Reshaping a minibinder against a Morganellaceae helix-turn-helix protein

The surface covered by this binder is a mostly helical stretch in the C-terminal half of a helix-turn-helix domain-containing protein from Morganellaceae, where aromatic and aliphatic side chains lie beside an acidic loop. The binder, a 92-residue helical miniprotein, meets it with its third and fourth helices. None of these binders has been made or assayed, so every structure and outcome is a computed prediction.

Target sequence: MRSENEINCTQDLNKKLGLFLRENRLKVNLTGKELGRLMHVSQQQVSRYEAGVTNLTISQLNQYLMVLGISWQDLVRNVIEEDNWEFIFNRHLP

Starting binder: SIDAKVEELLEKAKNGTLSAADIQALRKMVEAFLKAAGTPSAKRYEKKLDKMFNMLEKMQADPSTSNVTLYALVVVIQYIIEKAEAKLAAEQ

The two are predicted to dock like this:
Amino acid sequence: MRSENEINCTQDLNKKLGLFLRENRLKVNLTGKELGRLMHVSQQQVSRYEAGVTNLTISQLNQYLMVLGISWQDLVRNVIEEDNWEFIFNRHLP
Amino acid sequence: SIDAKVEELLEKAKNGTLSAADIQALRKMVEAFLKAAGTPSAKRYEKKLDKMFNMLEKMQADPSTSNVTLYALVVVIQYIIEKAEAKLAAEQ
């Protein structure tokens, strides 16, 4: 039960992030294939990012935001909740 | 002002010139602001911001940390400061 709750919290954050990115991609009328070309990843990898089943690195996330023309401030205000920000940054810490 | 200092750190992180001294200067300003308020809410934000500043200081000291990582961390700190300011203003 504790393990399931931790998995659900992580999946919820990843899903929120993926949904936010997908919604913003659709606003600028880009297909997943077109975005993948701009990010130098496959359409399938774009789909995985937007479904929240694969973690984006900070560099990949920044590239996503640059292509979509949205700011880190917009991301933070819409996606990151009080105590879950660290999951995004822990990829760079030992 | 705190807002002006945050904007300075954001620009320096973007340009690759963010220093430990810059981070400590902002940290001291925020600590003074929250300590002056002295409320239970202010103490909760002190704890949240201590964690974030500790992470920012650690990452700034690590030469492998990218400029964009430092920038993103300062954006999160900015957001938490904004929430703290709004909460404390509503409590007046």

Each variant is built on and compared with the working design, the best so far. Replacements are always in the binder.

The first variant changes Leu10 to Arg in helix 1, where the leucine only grazes the target's Gln73. The replacement is predicted to be very harmful, and no reliable bound arrangement emerges. So faint a contact cannot explain this; the charge may instead disturb the binder's own core.

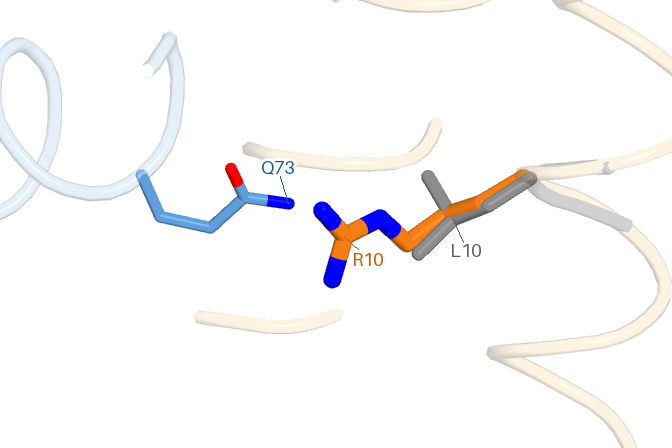
Leu10 to Arg near target Gln73, overlaid on the earlier design's pose, with the old side chain gray, the new one orange and target residues blue. These views use one predicted model apiece and draw its polar contacts as dashes; only those that persist from model to model count as bonds in the text.

Next comes Leu73 to Glu in helix 4, at a position resting against the target's Phe89. Predicted affinity is higher, and this becomes the working design. Glutamate still touches Phe89, while binder Ile80 gains contact with target Glu82. The contacts offer no clear reason, but the position evidently does not require a large hydrophobic residue.

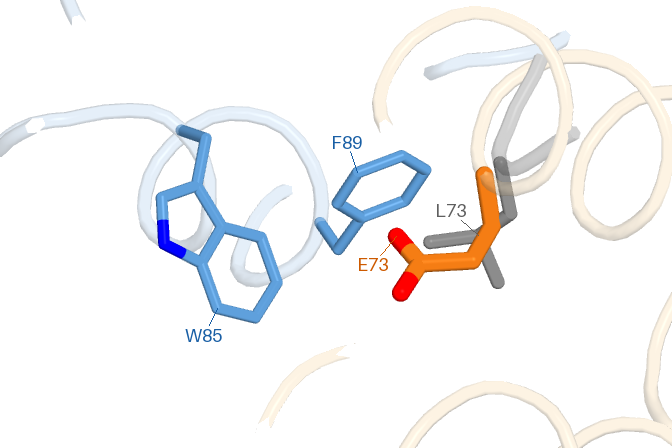
Leu73 to Glu, with target Trp85 and Phe89.

Tyr71 to Lys and Glu73 to Lys alter helix 4 residues that lie against the target's Trp72 and Phe89, respectively. This variant is predicted to bind much more weakly. Lys73 hydrogen bonds to the target backbone at Ile88 and Phe89, but Lys71 scarcely reaches Trp72, and binder Val68 loses that ring too. Poorer coverage of the tryptophan is a plausible cause, though either lysine could be responsible.

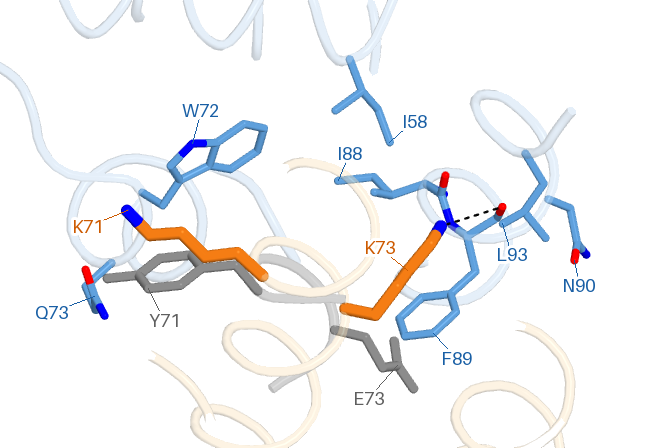
Tyr71 to Lys and Glu73 to Lys, with target residues including Trp72, Ile88 and Phe89.

Val75 to Ala is paired with Tyr79 to Trp. The valine nestles among the target's Trp72, Gln73 and Val76; the tyrosine leans on target Val76 and Arg77 and hydrogen bonds to the backbone of target Ile80. The modelled interface deteriorates. Tryptophan spreads along the acidic loop but lacks the hydrogen bond, and alanine hardly reaches the valine's neighbors. Added surface at one site apparently fails to repay these losses.

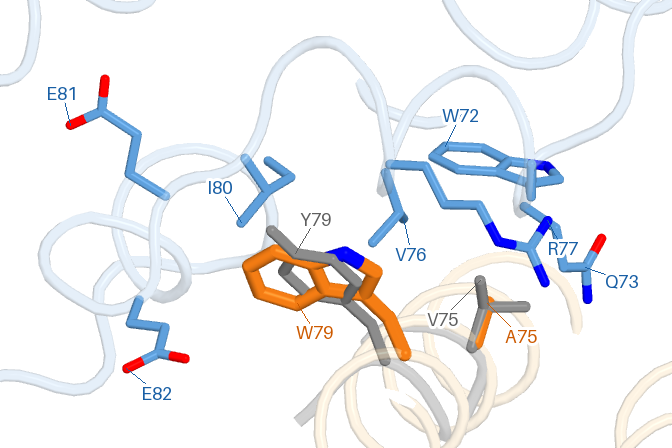
Val75 to Ala and Tyr79 to Trp, with target Trp72, Val76, Arg77 and Ile80 among those drawn.

Phe33 to Tyr in helix 2 and Pro40 to Glu in helix 3 involve residues with no lasting target contact. The pair is predicted to be helpful and joins the working design. Neither new residue touches the target steadily, but binder Lys48 and Lys51 now meet target Trp85, and binder Met55 meets Glu86, while some contact with Phe89 is lost. Helix 3 may sit slightly differently, an indirect effect that cannot be assigned to either replacement.

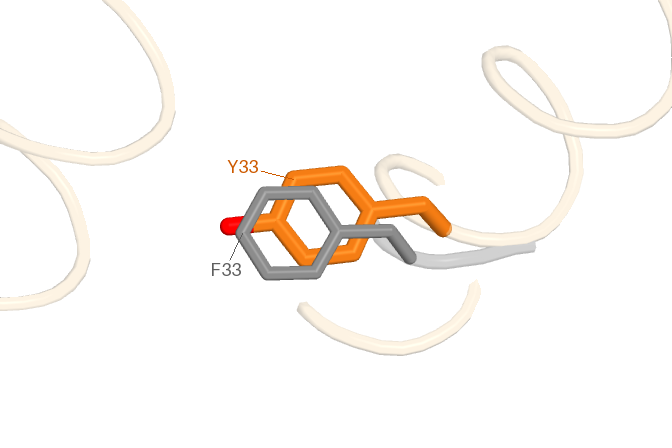
Phe33 to Tyr, with no target residue near enough to draw.

In helix 3, Met52 to Pro replaces a side chain lying on the target's Trp85. This is expected to reduce affinity. Proline keeps that contact, but binder Lys48 leaves Trp85, and binder Met55 loses target Glu86 and Phe89. Proline cannot donate a backbone hydrogen bond and may shift the helix in a way these surroundings accommodate poorly.

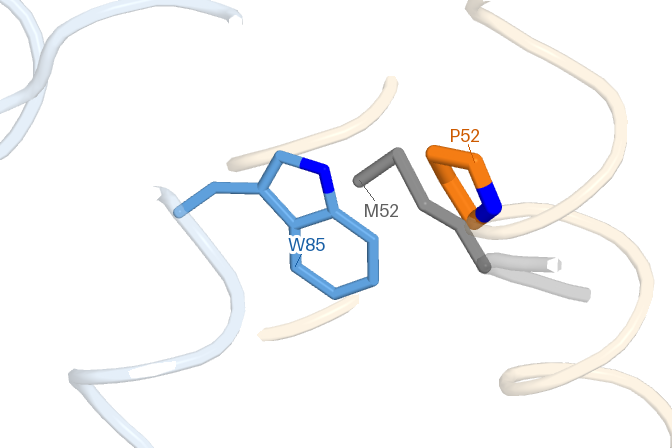
Met52 to Pro beside target Trp85.

Asp3 to Glu lengthens an acidic side chain in helix 1 that has no stable contact with the target. Predicted affinity is lower. Glu3 also stays clear, yet the recently gained helix 3 contacts with target Trp85 and Glu86 disappear. Nothing local explains why.

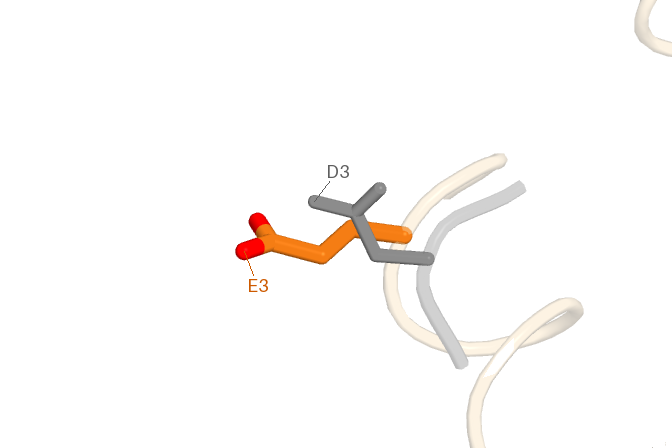
Asp3 to Glu, with no target residue close enough to show.

Val68 to Lys and Glu73 to Val both fall in helix 4. Val68 touches the target's Asn62 and Trp72, and Glu73 by now sits against its Ile88. The modelled interface deteriorates sharply. Val73 reaches Phe89, but Lys68 retains only Asn62, and binder Lys48 and Met55 lose target Trp85. A long, charged residue may fit badly at position 68, although its effect is not separated from the valine's.

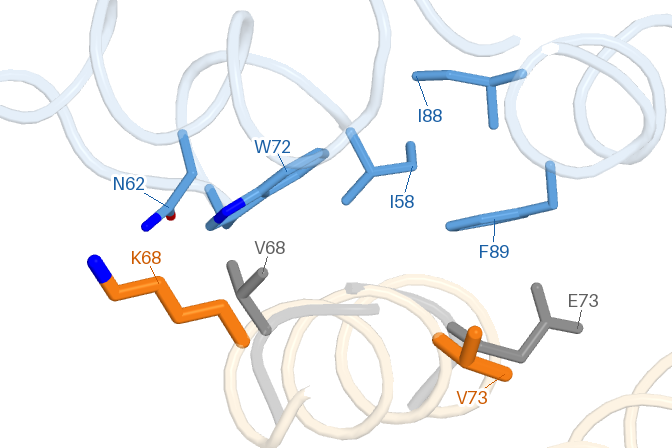
Val68 to Lys and Glu73 to Val, with target Ile58, Asn62, Trp72, Ile88 and Phe89.

Further along helix 4 come Gln78 to Lys and Lys83 to Arg. The glutamine brushes the target's Gln73, and the lysine lies against its Glu82. Together they are expected to reduce affinity greatly, leaving no dependable model of the complex. Extra positive charge near target Arg77 could contribute, but there are no trustworthy contacts to check this against.

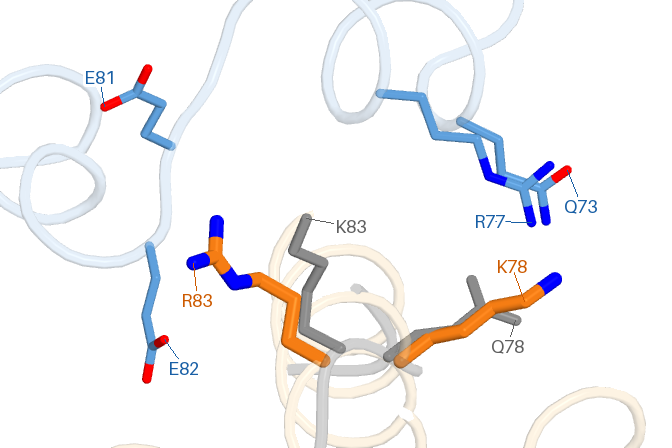
Gln78 to Lys and Lys83 to Arg, with target Gln73, Arg77, Glu81 and Glu82.

Tyr33 to Phe restores a starting residue away from the interface, while Tyr71 to Pro removes a ring that covers the target's Trp72 and hydrogen bonds to its Gln73. The combination is predicted to be severely harmful, with no credible binding pose. Proline is the likelier culprit, since it would sacrifice those interactions and could kink helix 4.

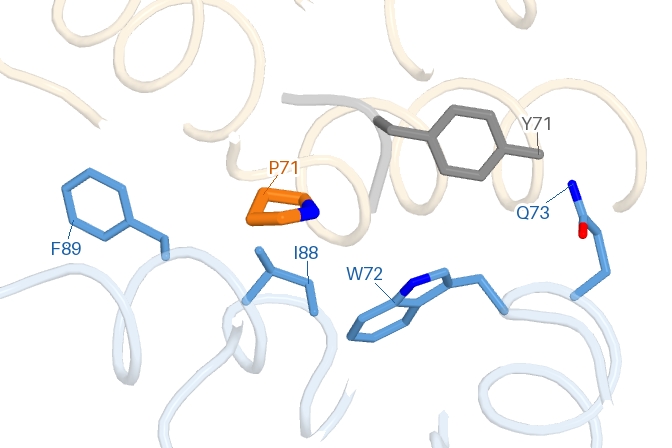
Tyr71 to Pro, overlaid on the earlier design's pose, with target Trp72, Gln73, Ile88 and Phe89.

Val76 to Met changes a helix 4 residue tucked against the target's Trp85 and Ile88. The variant is predicted to bind more weakly. Methionine keeps Ile88 and reaches target Val76 and Ile80 but gives up Trp85, and binder Thr65 and Thr69 lose target His92. The longer chain probably fits this spot less snugly than compact valine.

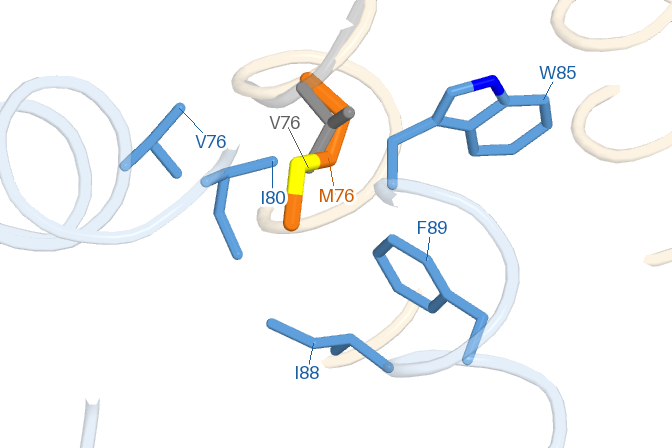
Val76 to Met, with target Val76, Ile80, Trp85, Ile88 and Phe89.

Val75 to Ile enlarges the residue seated among the target's Trp72, Gln73 and Val76, and Gln78 to Met removes an amide that skims Gln73. Predicted affinity is far lower, and the binder cannot be placed with confidence. Isoleucine may crowd its site, or the polar group at 78 may matter; the pair does not distinguish these possibilities.

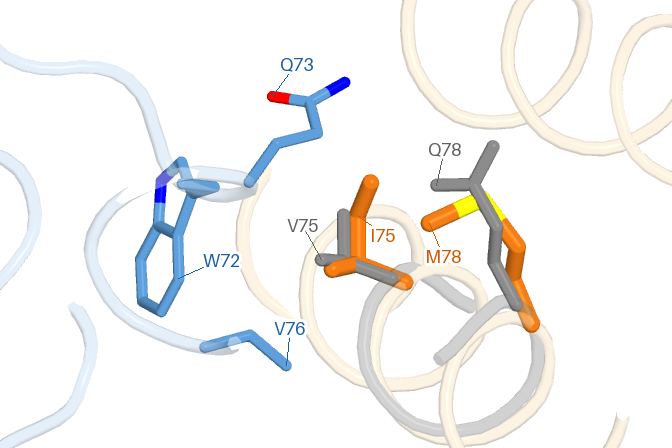
Val75 to Ile and Gln78 to Met, with target Trp72, Gln73 and Val76.

Tyr45 to Trp in helix 3 accompanies Glu82 to Ala in helix 4. The tyrosine hydrogen bonds to the target's Glu82, while the binder's own Glu82 forms a salt bridge with target Arg77. These replacements are predicted to be harmful. Tryptophan still touches the target glutamate but makes no hydrogen bond, and alanine has no steady partner. Either lost polar interaction could account for the decline.

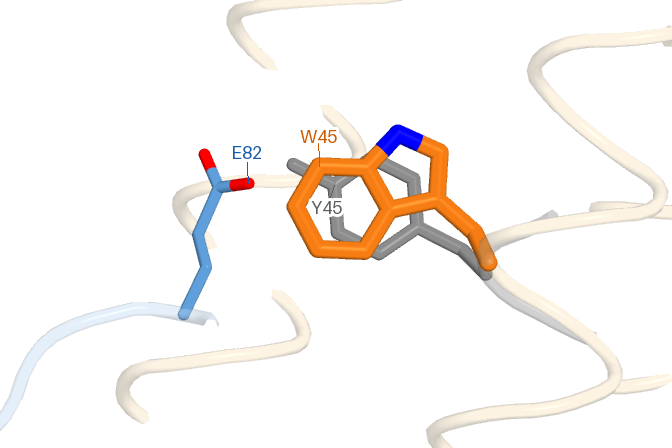
Tyr45 to Trp beside target Glu82.

Met52 to Pro returns, this time with Glu73 to Ala; the old residues contact the target's Trp85 and Ile88, respectively. The modelled interface improves, and both enter the working design. Pro52 stays on Trp85, Ala73 and binder Thr69 and Ala72 settle against target Phe89, and binder Lys48 forms a salt bridge with target Asp83. Since proline alone was predicted to be harmful in the same background, alanine makes the difference here, perhaps by letting helix 4 approach Phe89 more comfortably. Alanine is not tried without the proline.

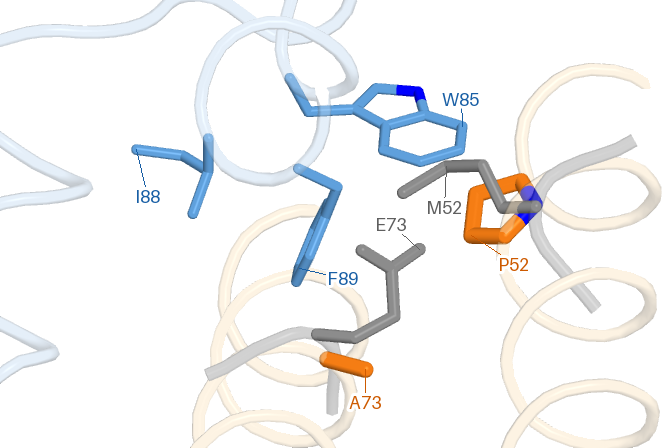
Met52 to Pro and Glu73 to Ala, with target Trp85, Ile88 and Phe89.

Tyr71 to Met exchanges the ring resting on the target's Trp72 for a flexible nonpolar chain. It is predicted to be harmless but brings no clear gain, so tyrosine stays. Methionine maintains the Trp72 contact, which lysine largely lost, suggesting that hydrophobic coverage matters more here than an aromatic ring.

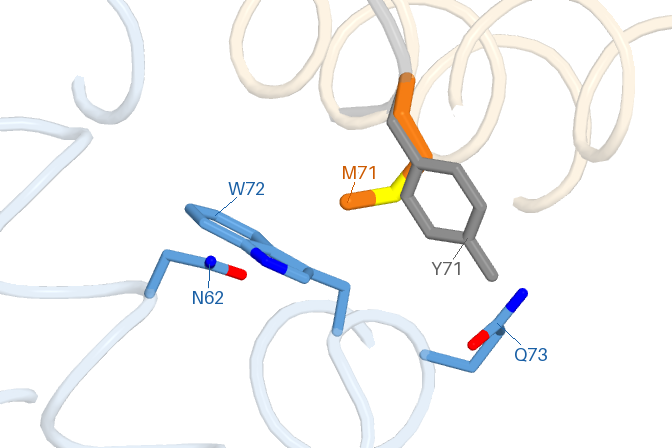
Tyr71 to Met, with target Asn62, Trp72 and Gln73.

Tyr79 to Arg replaces a residue that now spans the target's Val76, Arg77 and loop residues Ile80 to Glu82, hydrogen bonding to the Ile80 backbone. Predicted affinity is lower. Arginine keeps Val76 and Arg77 but loses the loop and the hydrogen bond. It also puts positive charge beside Arg77, so repulsion probably adds to the cost.

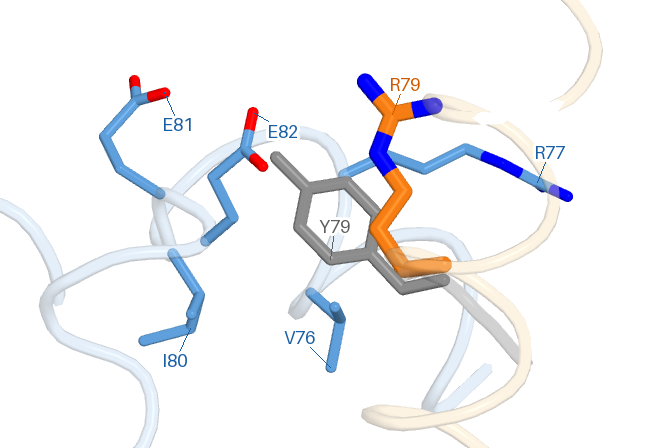
Tyr79 to Arg, with target Val76, Arg77, Ile80, Glu81 and Glu82.

Val68 to Pro is combined with Ala72 to Gly. The valine touches the target's Ile58 and Asn62, and the alanine sits between its Trp72 and Phe89. This variant is predicted to bind more weakly. Proline gains a backbone hydrogen bond to Trp72 but loses Ile58, and glycine makes only glancing contact with either ring. Thinner hydrophobic packing and a more flexible helix may both contribute.

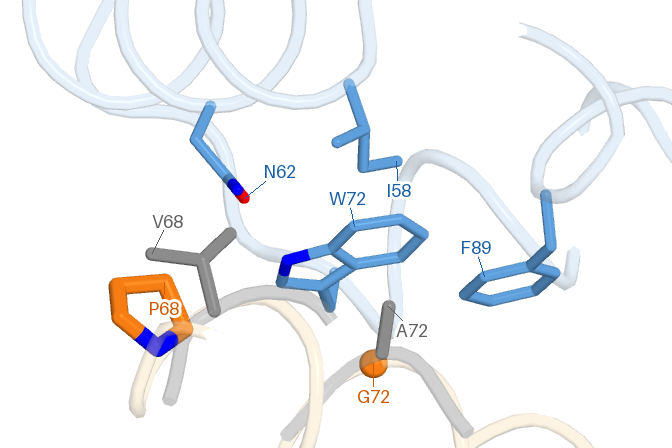
Val68 to Pro and Ala72 to Gly, with target Ile58, Asn62, Trp72 and Phe89.

Pro52 to Leu revisits the helix 3 position facing the target's Trp85. The replacement is expected to reduce affinity. Leucine still touches Trp85, but binder Thr69 loses target Phe89, and binder Tyr79 loses target Glu81 and Glu82. With alanine at 73, proline may help position the helices, so its value seems to depend on its surroundings.

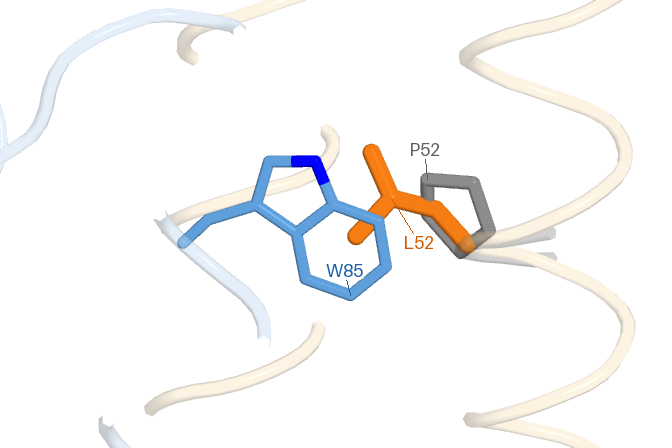
Pro52 to Leu beside target Trp85.

Lys51 to Phe and Thr69 to Glu affect both binding helices. The lysine lies along the target's Trp85 and forms a salt bridge with its Glu86, and the threonine touches its Phe89. The variant is predicted to bind far more weakly. Phe51 keeps contact with Glu86 but loses the salt bridge and Trp85, Glu69 meets target Ile58 instead of Phe89, and binder Tyr45 loses target Glu82. Both replacements make the binder more negative against an acidic surface, which may compound the lost contacts.

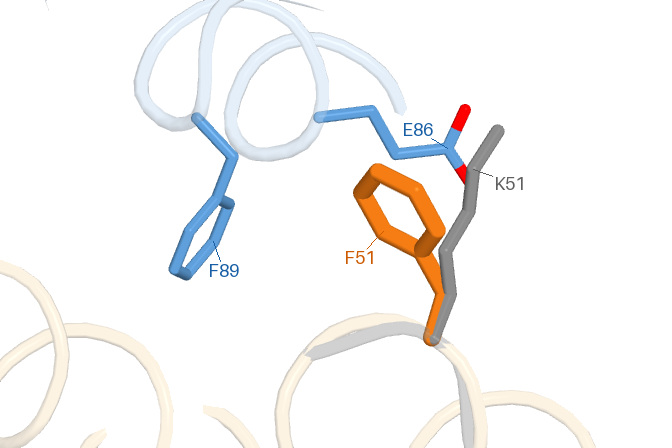
Lys51 to Phe, with the old binder overlaid on the new pose, near target Glu86 and Phe89.

The best design overall carries Phe33 to Tyr, Pro40 to Glu, Met52 to Pro and Leu73 to Ala. Its predicted affinity is much higher than the starting binder's, and its interface is modelled with confidence.

Final binder: SIDAKVEELLEKAKNGTLSAADIQALRKMVEAYLKAAGTESAKRYEKKLDKPFNMLEKMQADPSTSNVTLYAAVVVIQYIIEKAEAKLAAEQ

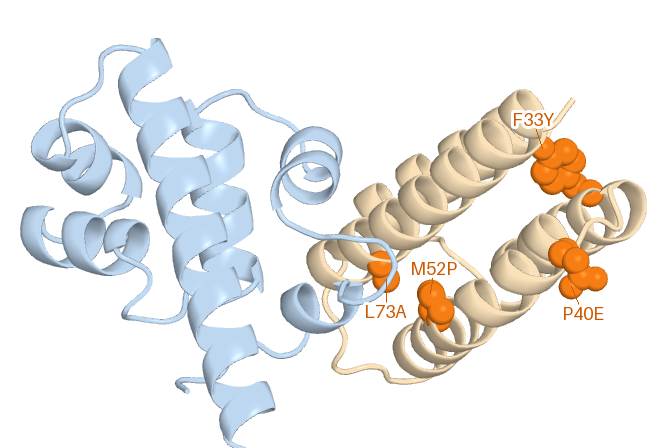
The whole final complex, with the target pale blue, the binder pale orange and side chains that differ from the start as orange spheres.

The predictions favor a close nonpolar fit over the target's Trp72, Trp85 and Phe89. On binder helix 4, that means compact residues: valine at 68, 75 and 76, threonine at 69, and alanine at 72 and 73, with tyrosine or methionine at 71 covering Trp72. Helix 3 contributes Met55 and Met59, along with Pro52, which is favored only alongside Ala73. Several of these preferences rest on paired replacements and remain tentative.

Around this patch, the models favor matched polar partners: binder Lys48 and Lys51 for the target's Glu82, Asp83 and Glu86, binder Glu82 for target Arg77, and hydrogen bonds from binder Tyr45, Gln78 and Tyr79 to target Glu82, Gln73 and the Ile80 backbone, respectively. They argue against lysine beside target Trp72, positive charge near target Arg77, extra length at binder position 76, and proline or glycine in helix 4. Positions away from the interface also need care, since even a conservative replacement there can lower predicted affinity.